A binder for this site on DNA polymerase-3 subunit epsilon from Bacteroidota faced a mixed surface, with nonpolar side chains on helices lying beside loops rich in polar groups. Covering nonpolar atoms is generally favorable, but a polar group that loses its water needs a new partner at a suitable distance and angle.

The target sequence was: MNFTAIDFETATGYHPCSVGIVTVQNGVIIDEFVSLIKPPNNEYNPFTIRVHGIYPKDTINAKSFFQVYPEIEKRLKNRVVVAHNESFDRNVLMKTMLLHGLNYEDLNIAAKWECTVKIYKAKGFKPTKLSDCCRQMNIQLNHHEALSDARACAKLYMLK

The starting design, a minibinder of 82 residues with three helices, was: NEEEEAEKANEKIKKEVIEWIKEQIVRIKELIKEIISDIKRDGYITEETFKKIELVPQITETVIDLSIAIENGENLIPIFDR

In silico complex, binder last:
């Protein structure tokens, strides 16, 4: 199996404040990438902060999405992309790329990504939140950390 | 039961989001007053004032997105867990 798993944490709206990316080649994790991202004007709403624990002070000096994007592009381009509830992360990526004048079509990836929620629902899992799937599959999870969530998603996809 | 508890939790989050939206509307009003005052004081738009001008549509975008999520019954990011 050859694919890339990705997870975003958002500051407010669709604007990411963290990204985690796990690259799998021949069924083996060969690369892990994580970065904080400074959202526009470093603006947050309090509801996301409570979920992921990333604060404005953590991102005040972080790279912008545009500055992080080369690391994202090289890991996603021409790859099968996987996410847990893929429509969320795909929307984050597409809208943020548009905001920064970046062309989503240049990634040459599927219009819809592989979705571990859908896969595990089809297997009869209930519920299919990331934490519930990981508990049943004995996968260690530091939930709401972008890299940990991406790694867990990669393991779920390999075990499908 | 679990379904009734989930509905109560979602209603609590919805009320908190609505109250936060009201606060952001007040914040927009105050930003506009500050922008007008800054321009009158300075006679031009400083970088500091421009950041306030940028915040107005950004806050508005968040208010609209959350309002639509509430109206559509979308799952909001849970905040009742620590």
């Amino acid at each position: 199996m050859n694919f890339t798993a990705i997870d975003f944490e958002t500051a407010t709206g669709y604007h990411p404040c963290s990204v985690g990316i796990v690259t799998v080649q021949n069924g083996v994790i060969i690369d892990e990438f994580v970065s904080l991202i400074k959202p526009p004007n470093n603006e947050y709403n309090p509801f996301t902060i409570r979920v992921h624990g990333i604060y404005p002070k953590d991102t005040i000096n972080a790279k912008s999405f545009f500055q992080v994007y080369p690391e994202i592009e090289k890991r996603l381009k021409n790859r099968v992309v996987v996410a847990h509830n893929e429509s969320f992360d795909r929307n984050v990526l597409m809208k943020t790329m548009l905001l920064h004048g970046l062309n989503y079509e240049d990634l040459n990836i599927a219009a819809k990504w592989e979705c571990t929620v859908k896969i595990y629902k089809a297997k009869g899992f209930k519920p299919t939140k990331l934490s519930d799937c990981c508990r049943q599959m004995n996968i260690q999870l530091n939930h709401h950390e972008a890299l940990s969530d991406a790694r867990a998603c990669a393991k779920l996809y390999m075990l499908k | 039961n679990e379904e009734e508890e989930a509905e109560k939790a979602n209603e609590k989050i919805k009320k908190e989001v609505i109250e936060w939206i009201k606060e952001q509307i007040v914040r927009i009003k105050e930003l506009i007053k500050e922008i007008i005052s800054d321009i009158k004081r300075d006679g031009y738009i400083t970088e500091e004032t421009f950041k306030k001008i940028e915040l107005v549509p950004q806050i508005t975008e968040t208010v609209i997105d959350l309002s639509i999520a509430i109206e559509n019954g979308e799952n909001l990011i849970p905040i009742f867990d620590r």

All structures and outcomes described here were computed, and none was checked by experiment. Each step altered the best design so far, called the baseline, and was compared with it.

## Step 1: E16→R

Binder E16, in helix 1, lay against target F47 and formed a salt bridge with target R50. With E16→R in place, predicted binding was far weaker than for the baseline, which was retained. The variant could not be placed reliably on the target, probably because an attraction to R50 had become a repulsion.

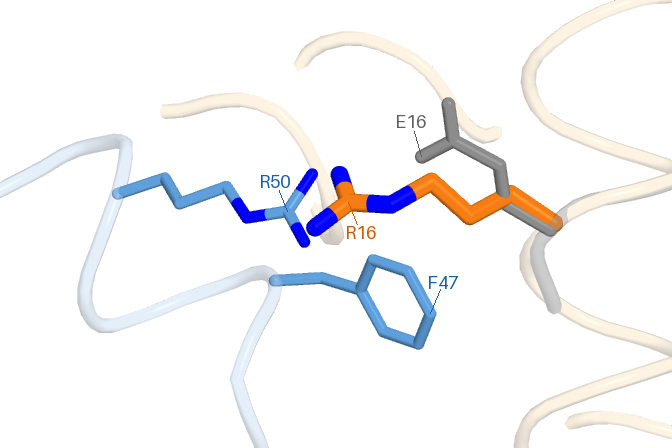
E16→R is overlaid on the earlier pose, with the old side chain gray, the new one orange, and target F47 and R50 blue. These views use one predicted model apiece and draw its polar contacts as dashes; the description keeps to bonds found in a majority of the models.

## Step 2: I79→Y

Binder I79, in helix 3, had no consistent contact with the target. Computed binding strength for the I79→Y variant seemed level with the baseline, and the substitution was not kept. Tyrosine found no lasting partner either, suggesting that this position contributed little to the interface.

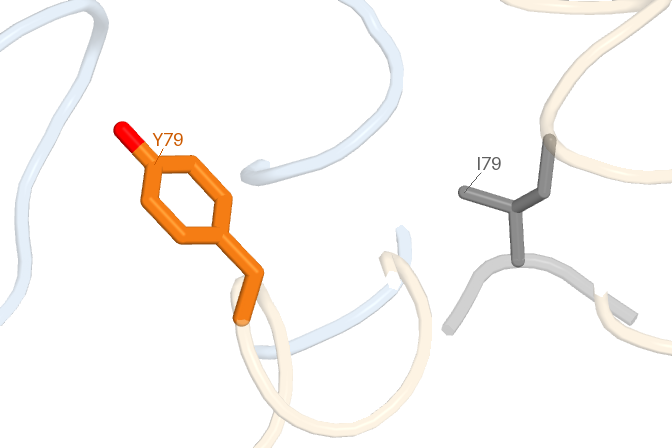
I79→Y is shown with the old binder overlaid on the new pose and no target residue near enough to draw.

## Step 3: R82→H

R82, at the tip of the binder's terminal loop, lacked a stable partner on the target. The R82→H variant was predicted to bind better and became the baseline. Histidine hydrogen bonded to target D7 and the backbone of target F8 and rested against target F88, while binder D81 settled against target V51. A compact ring capable of both packing and hydrogen bonding may have suited this patch better than long, flexible arginine.

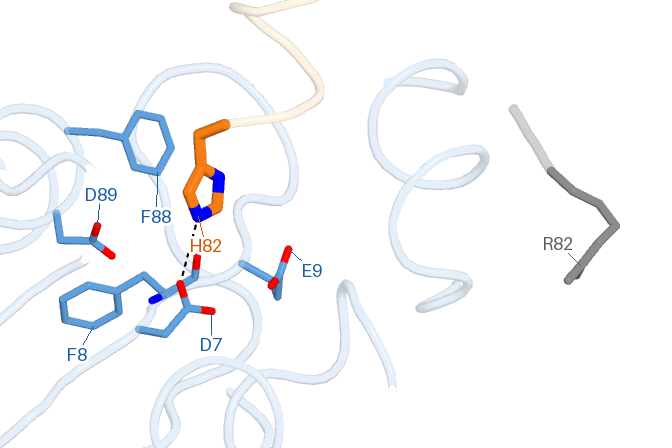
R82→H is shown near target D7, F8 and F88, with the old binder overlaid on the new pose.

## Step 4: T62→V

Binder T62, in helix 2, hydrogen bonded to target T12. Upon T62→V, the complex was predicted to form far less readily, so threonine stayed. No dependable binding arrangement emerged. Valine has nearly the shape of threonine but carries a methyl in place of the hydroxyl, which pointed to the lost hydrogen bond as the cause.

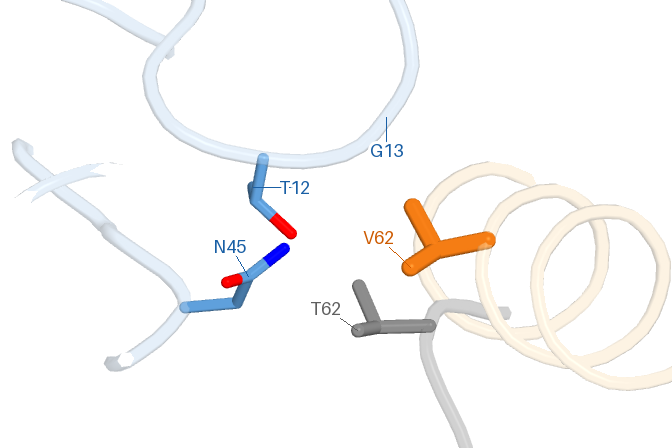
T62→V is shown beside target T12, G13 and N45.

## Step 5: E16→D and H82→L

E16→D shortened the binder acid that met target F47 and R50, and H82→L replaced the ring that met target D7, F8 and F88. For this pair, modelled binding was much lower, and neither substitution was kept. The binder's placement became uncertain. Aspartate may have fallen short of R50, and leucine's side chain cannot hydrogen bond, but the two effects could not be separated.

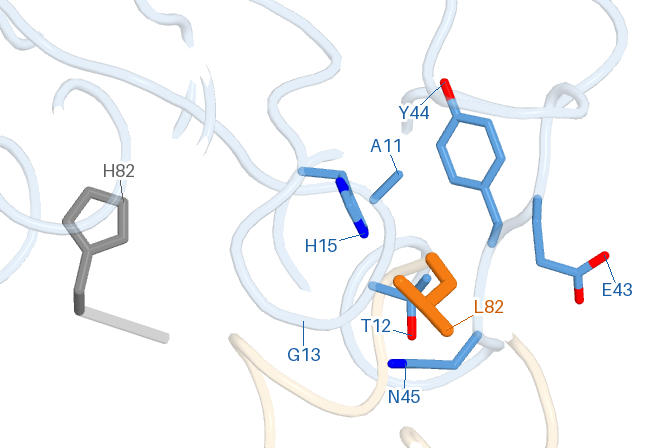
H82→L is overlaid on the earlier pose, with target residues including T12, H15, E43 and N45 drawn.

## Step 6: F80→A

Binder F80, in helix 3, sat against target F47 and T48. Engineered into the baseline, F80→A greatly loosened predicted binding and was set aside. The variant had no well-defined position on the target. A methyl group presumably left bare much of the surface that the phenyl ring had covered.

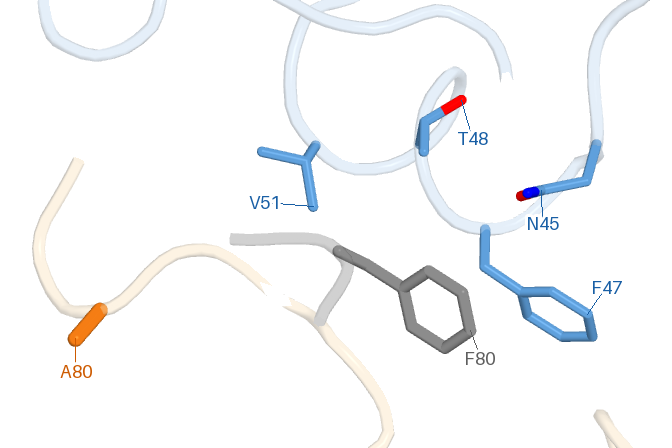
F80→A is overlaid on the earlier pose near target N45, F47, T48 and V51.

## Step 7: Q58→I

Binder Q58, in helix 2, hydrogen bonded to target N41 and the backbone of target P40, and also leaned on target P40 and E43. With Q58→I in place, predicted binding was stronger, and this variant became the baseline.

Isoleucine nestled against all three target residues. The backbone of binder K51 gained a hydrogen bond to target N41, and binder E61 recovered one to target H15 that had been present in the starting design. Exposed hydrogen bonds often yield little because water competes for them, so covering the proline ring and neighboring carbon atoms may have been worth more.

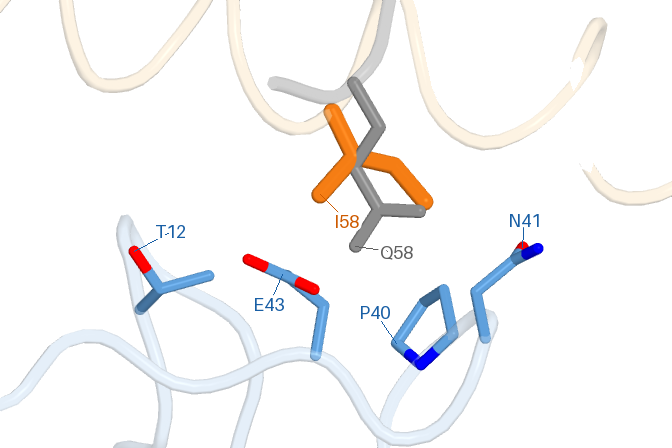
Q58→I is shown with target T12, P40, N41 and E43.

## Step 8: T62→E and P78→A

T62→E replaced the binder's hydrogen bond partner for target T12, while P78→A changed a helix 3 residue with no persistent target contact. Computed binding strength for the double variant seemed higher, and both substitutions entered the baseline.

E62 hydrogen bonded to target T12, N45 and the G13 backbone, although the bond from binder E61 to target H15 disappeared. A78 remained without a regular partner. Glutamate's reach may have engaged the target loops more fully, and alanine may have steadied helix 3, but neither substitution was tested alone.

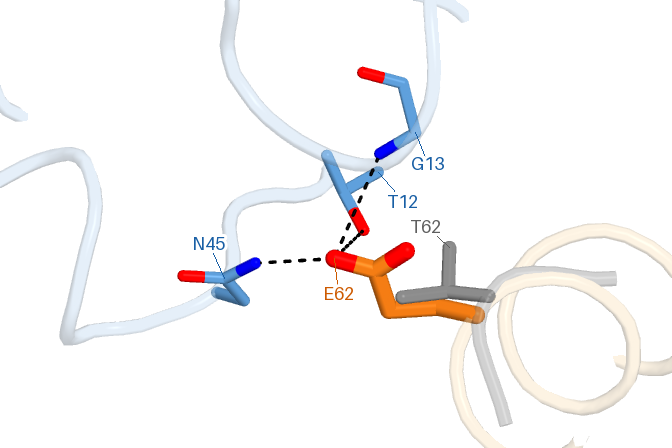
T62→E is shown with target T12, G13 and N45.

## Step 9: L55→N and H82→F

Binder L55, in helix 2, lay across target N41 and E43, and binder H82 by now retained only its packing against target F88. Upon L55→N and H82→F, the complex was expected to form far less readily, and the baseline stood.

N55 touched and hydrogen bonded to N41 but no longer covered E43. F82 lay against target V51 instead of F88, and binder D81 lost its contact with V51. Either reduced nonpolar cover or the rearranged tail could have been responsible.

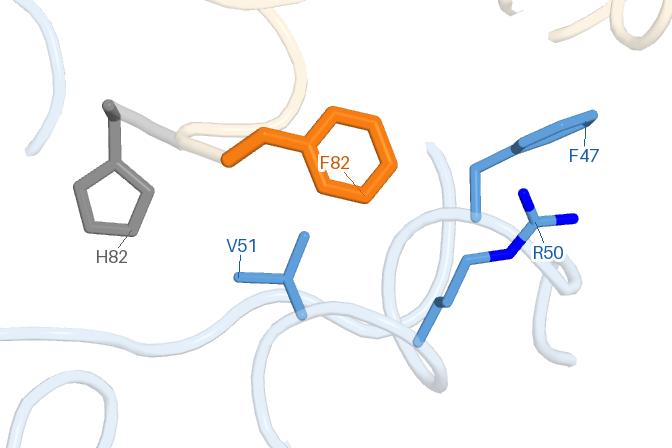
H82→F is shown near target F47, R50 and V51, with the old binder overlaid on the new pose.

## Step 10: E54→Q

Binder E54, in helix 2, only grazed target N41. For E54→Q, predicted binding held steady, and the baseline was unchanged. Glutamine made the same marginal contact, so the charge at this position appeared to matter little.

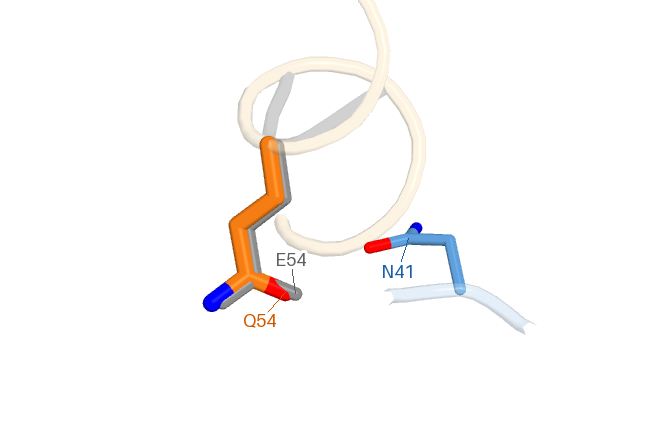
E54→Q is shown beside target N41.

## Step 11: E61→D and E62→N

In helix 2, binder E61 brushed target Y14 and H15, while binder E62 bonded to target T12, N45 and the G13 backbone. Engineered into the baseline together, E61→D and E62→N sharply loosened modelled binding and were dropped. D61 had no sustained contact, and N62 kept the bonds to T12 and N45 but missed G13. Lost reach or charge at position 62 was a plausible cause, though this pair alone could not establish it.

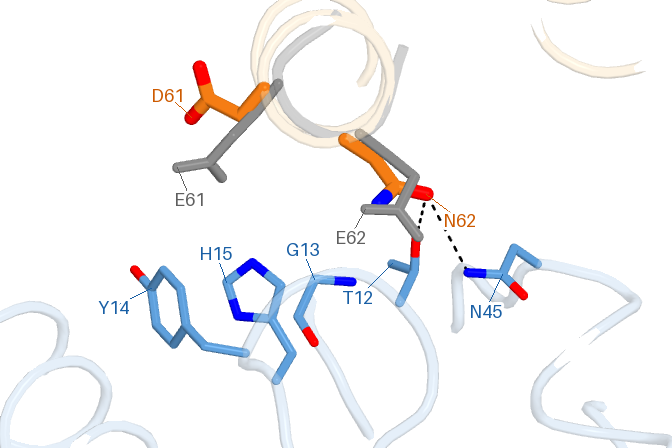
E61→D and E62→N are shown with target T12, G13, Y14, H15 and N45.

## Step 12: K51→Q and F80→D

Binder K51, in helix 2, bonded through its backbone to target N41, and binder F80 rested on target F47. With K51→Q and F80→D in place, predicted binding was far weaker, and neither was carried forward. The modelled complex was too uncertain to assign contacts. Glutamine retains the same backbone groups, so suspicion fell on the charged aspartate beside a nonpolar ring, although its effect was not isolated.

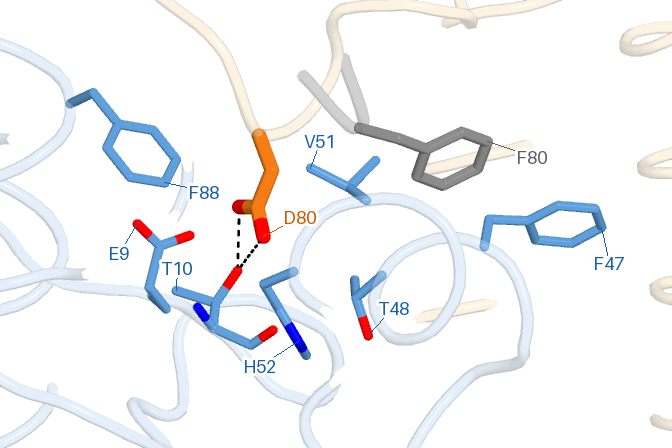
F80→D is shown among target residues including F47, T48, V51 and F88.

## Step 13: E62→Y

E62→Y put an aromatic ring in place of the binder carboxylate that linked target T12, G13 and N45. Computed binding strength seemed far lower than for the baseline, so glutamate stayed. Tyrosine lay against T12 and made none of the former hydrogen bonds. Its rigid ring probably could not bring the hydroxyl to where those partners required it.

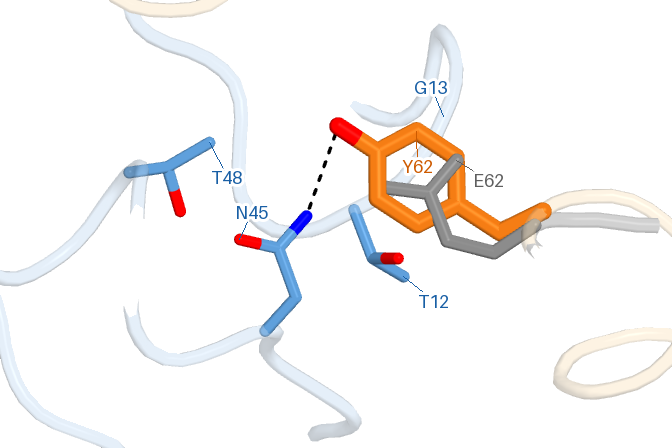
E62→Y is shown with target T12, G13, N45 and T48.

## Step 14: E61→D

E61→D, now on its own, shortened the binder side chain that skimmed target Y14 and H15. The variant was predicted to bind about as well as the baseline and was not adopted. Aspartate gave up that light contact at no evident cost, implying that the loss in step 11 came mainly from E62→N.

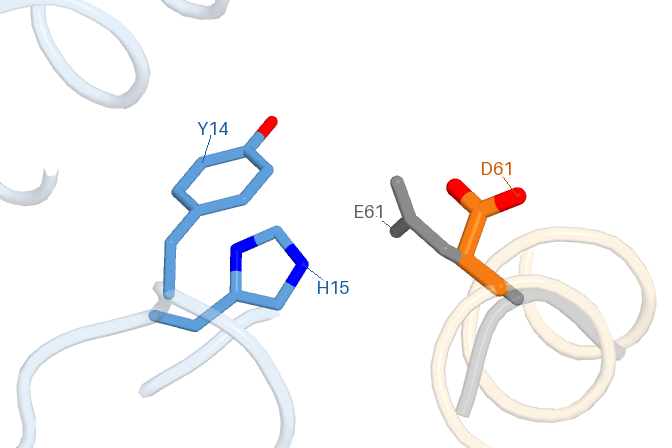
E61→D is shown beside target Y14 and H15.

## Step 15: W20→L

Binder W20, in helix 1, spread across target N45, P46 and F47. Upon W20→L, the complex was predicted to form much less readily, and tryptophan was retained. No trustworthy placement was obtained. Leucine is also hydrophobic, so the breadth and flatness of the indole ring were probably what this surface required.

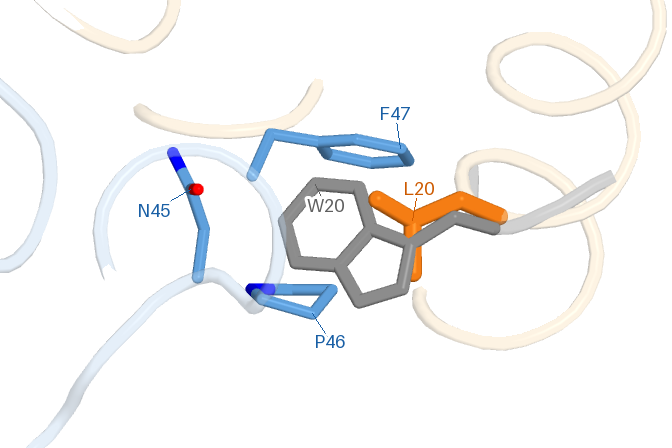
W20→L is overlaid on the earlier pose beside target N45, P46 and F47.

## Step 16: V17→F

Binder V17, in helix 1, also touched target F47. For V17→F, modelled binding was lower, and valine stayed.

F17 still met F47, while binder F80 gained contact with target T48 and binder D81 formed a salt bridge with target K129. However, binder I13 left target F47, binder L55 left target N41, and binder E62 lost its bond to target T12. The larger side chain seemed to have shifted the binder at its neighbors' expense.

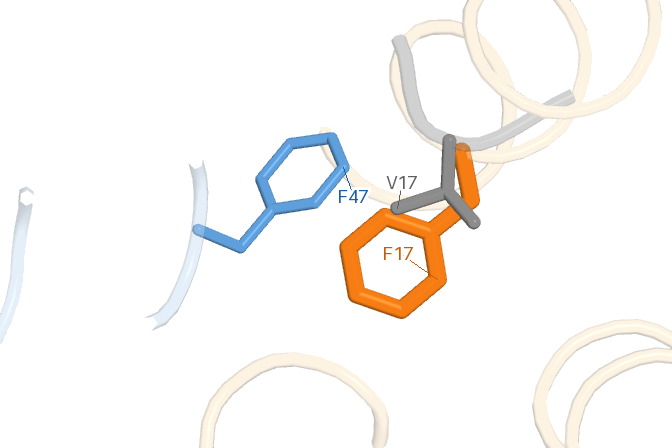
V17→F is shown against target F47.

## Step 17: K51→A

Binder K51 met target N41 through a backbone hydrogen bond. Engineered into the baseline, K51→A roughly preserved predicted binding and was not taken forward. Alanine made the same bond, which likely explained why the lysine side chain was dispensable. This also strengthened the case against F80→D in step 12.

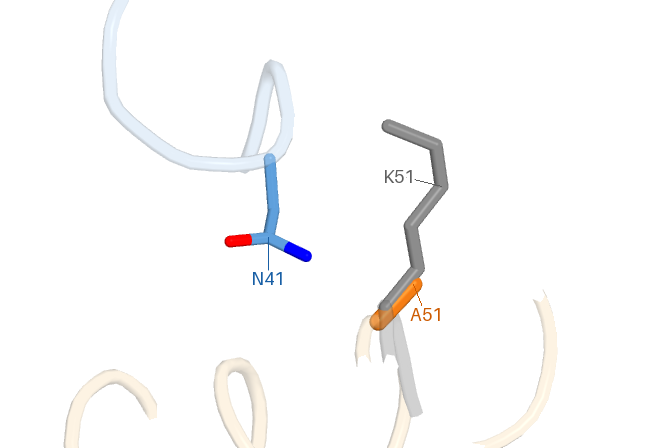
K51→A is shown beside target N41.

## Step 18: F80→H

Binder F80 presented a nonpolar ring to target F47. With F80→H in place, predicted binding was far weaker, and phenylalanine was kept.

Histidine still touched F47, and binder D81 gained a salt bridge with target K129 but left target V51. Binder L55 lost contact with target N41, and binder E62 lost its bond to target T12. As with alanine and aspartate, a smaller, less hydrophobic side chain apparently could not seat the binder as well.

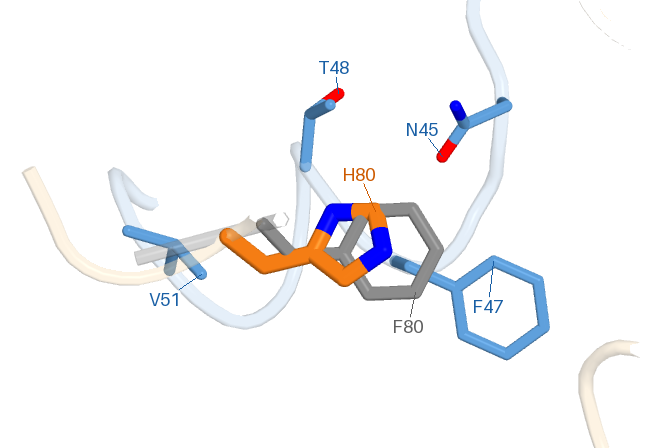
F80→H is shown with target N45, F47, T48 and V51.

## What the predictions favored

The best design was the baseline established in step 8, which carried Q58→I, T62→E, P78→A and R82→H. It was predicted to bind far better than the starting design, and its interface was modelled with confidence.

Its sequence was: NEEEEAEKANEKIKKEVIEWIKEQIVRIKELIKEIISDIKRDGYITEETFKKIELVPIITEEVIDLSIAIENGENLIAIFDH

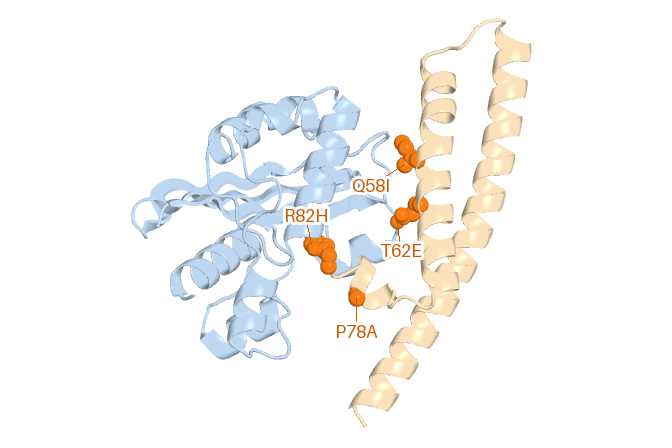
The whole final complex is shown with the target pale blue, the binder pale orange, and side chains that differ from the start as orange spheres.

The predictions favored close nonpolar cover around target F47, supplied by binder I13, V17, W20 and F80. Large hydrophobic rings suited positions 20 and 80, whereas position 17 did better with a compact side chain. Aliphatic binder residues L55 and I58 covered a second patch at target P40, N41 and E43. Salt bridges flanked these patches, joining binder E16 to target R50 and binder R27, which was never varied, to target E43.

The main polar anchor was glutamate at binder position 62, which reached target T12, N45 and the G13 backbone together. In the binder's tail, histidine was favored over arginine at position 82, beside target F88, while binder D81 touched target V51 and hydrogen bonded to target H144. Binder positions 51, 54, 61 and 79 tolerated the single substitutions tried.

The predictions argued against a positive charge at binder position 16, extra bulk at 17, smaller or more polar replacements for the rings at 20 and 80, and side chains at 62 that gave up hydrogen bonds to the target loops.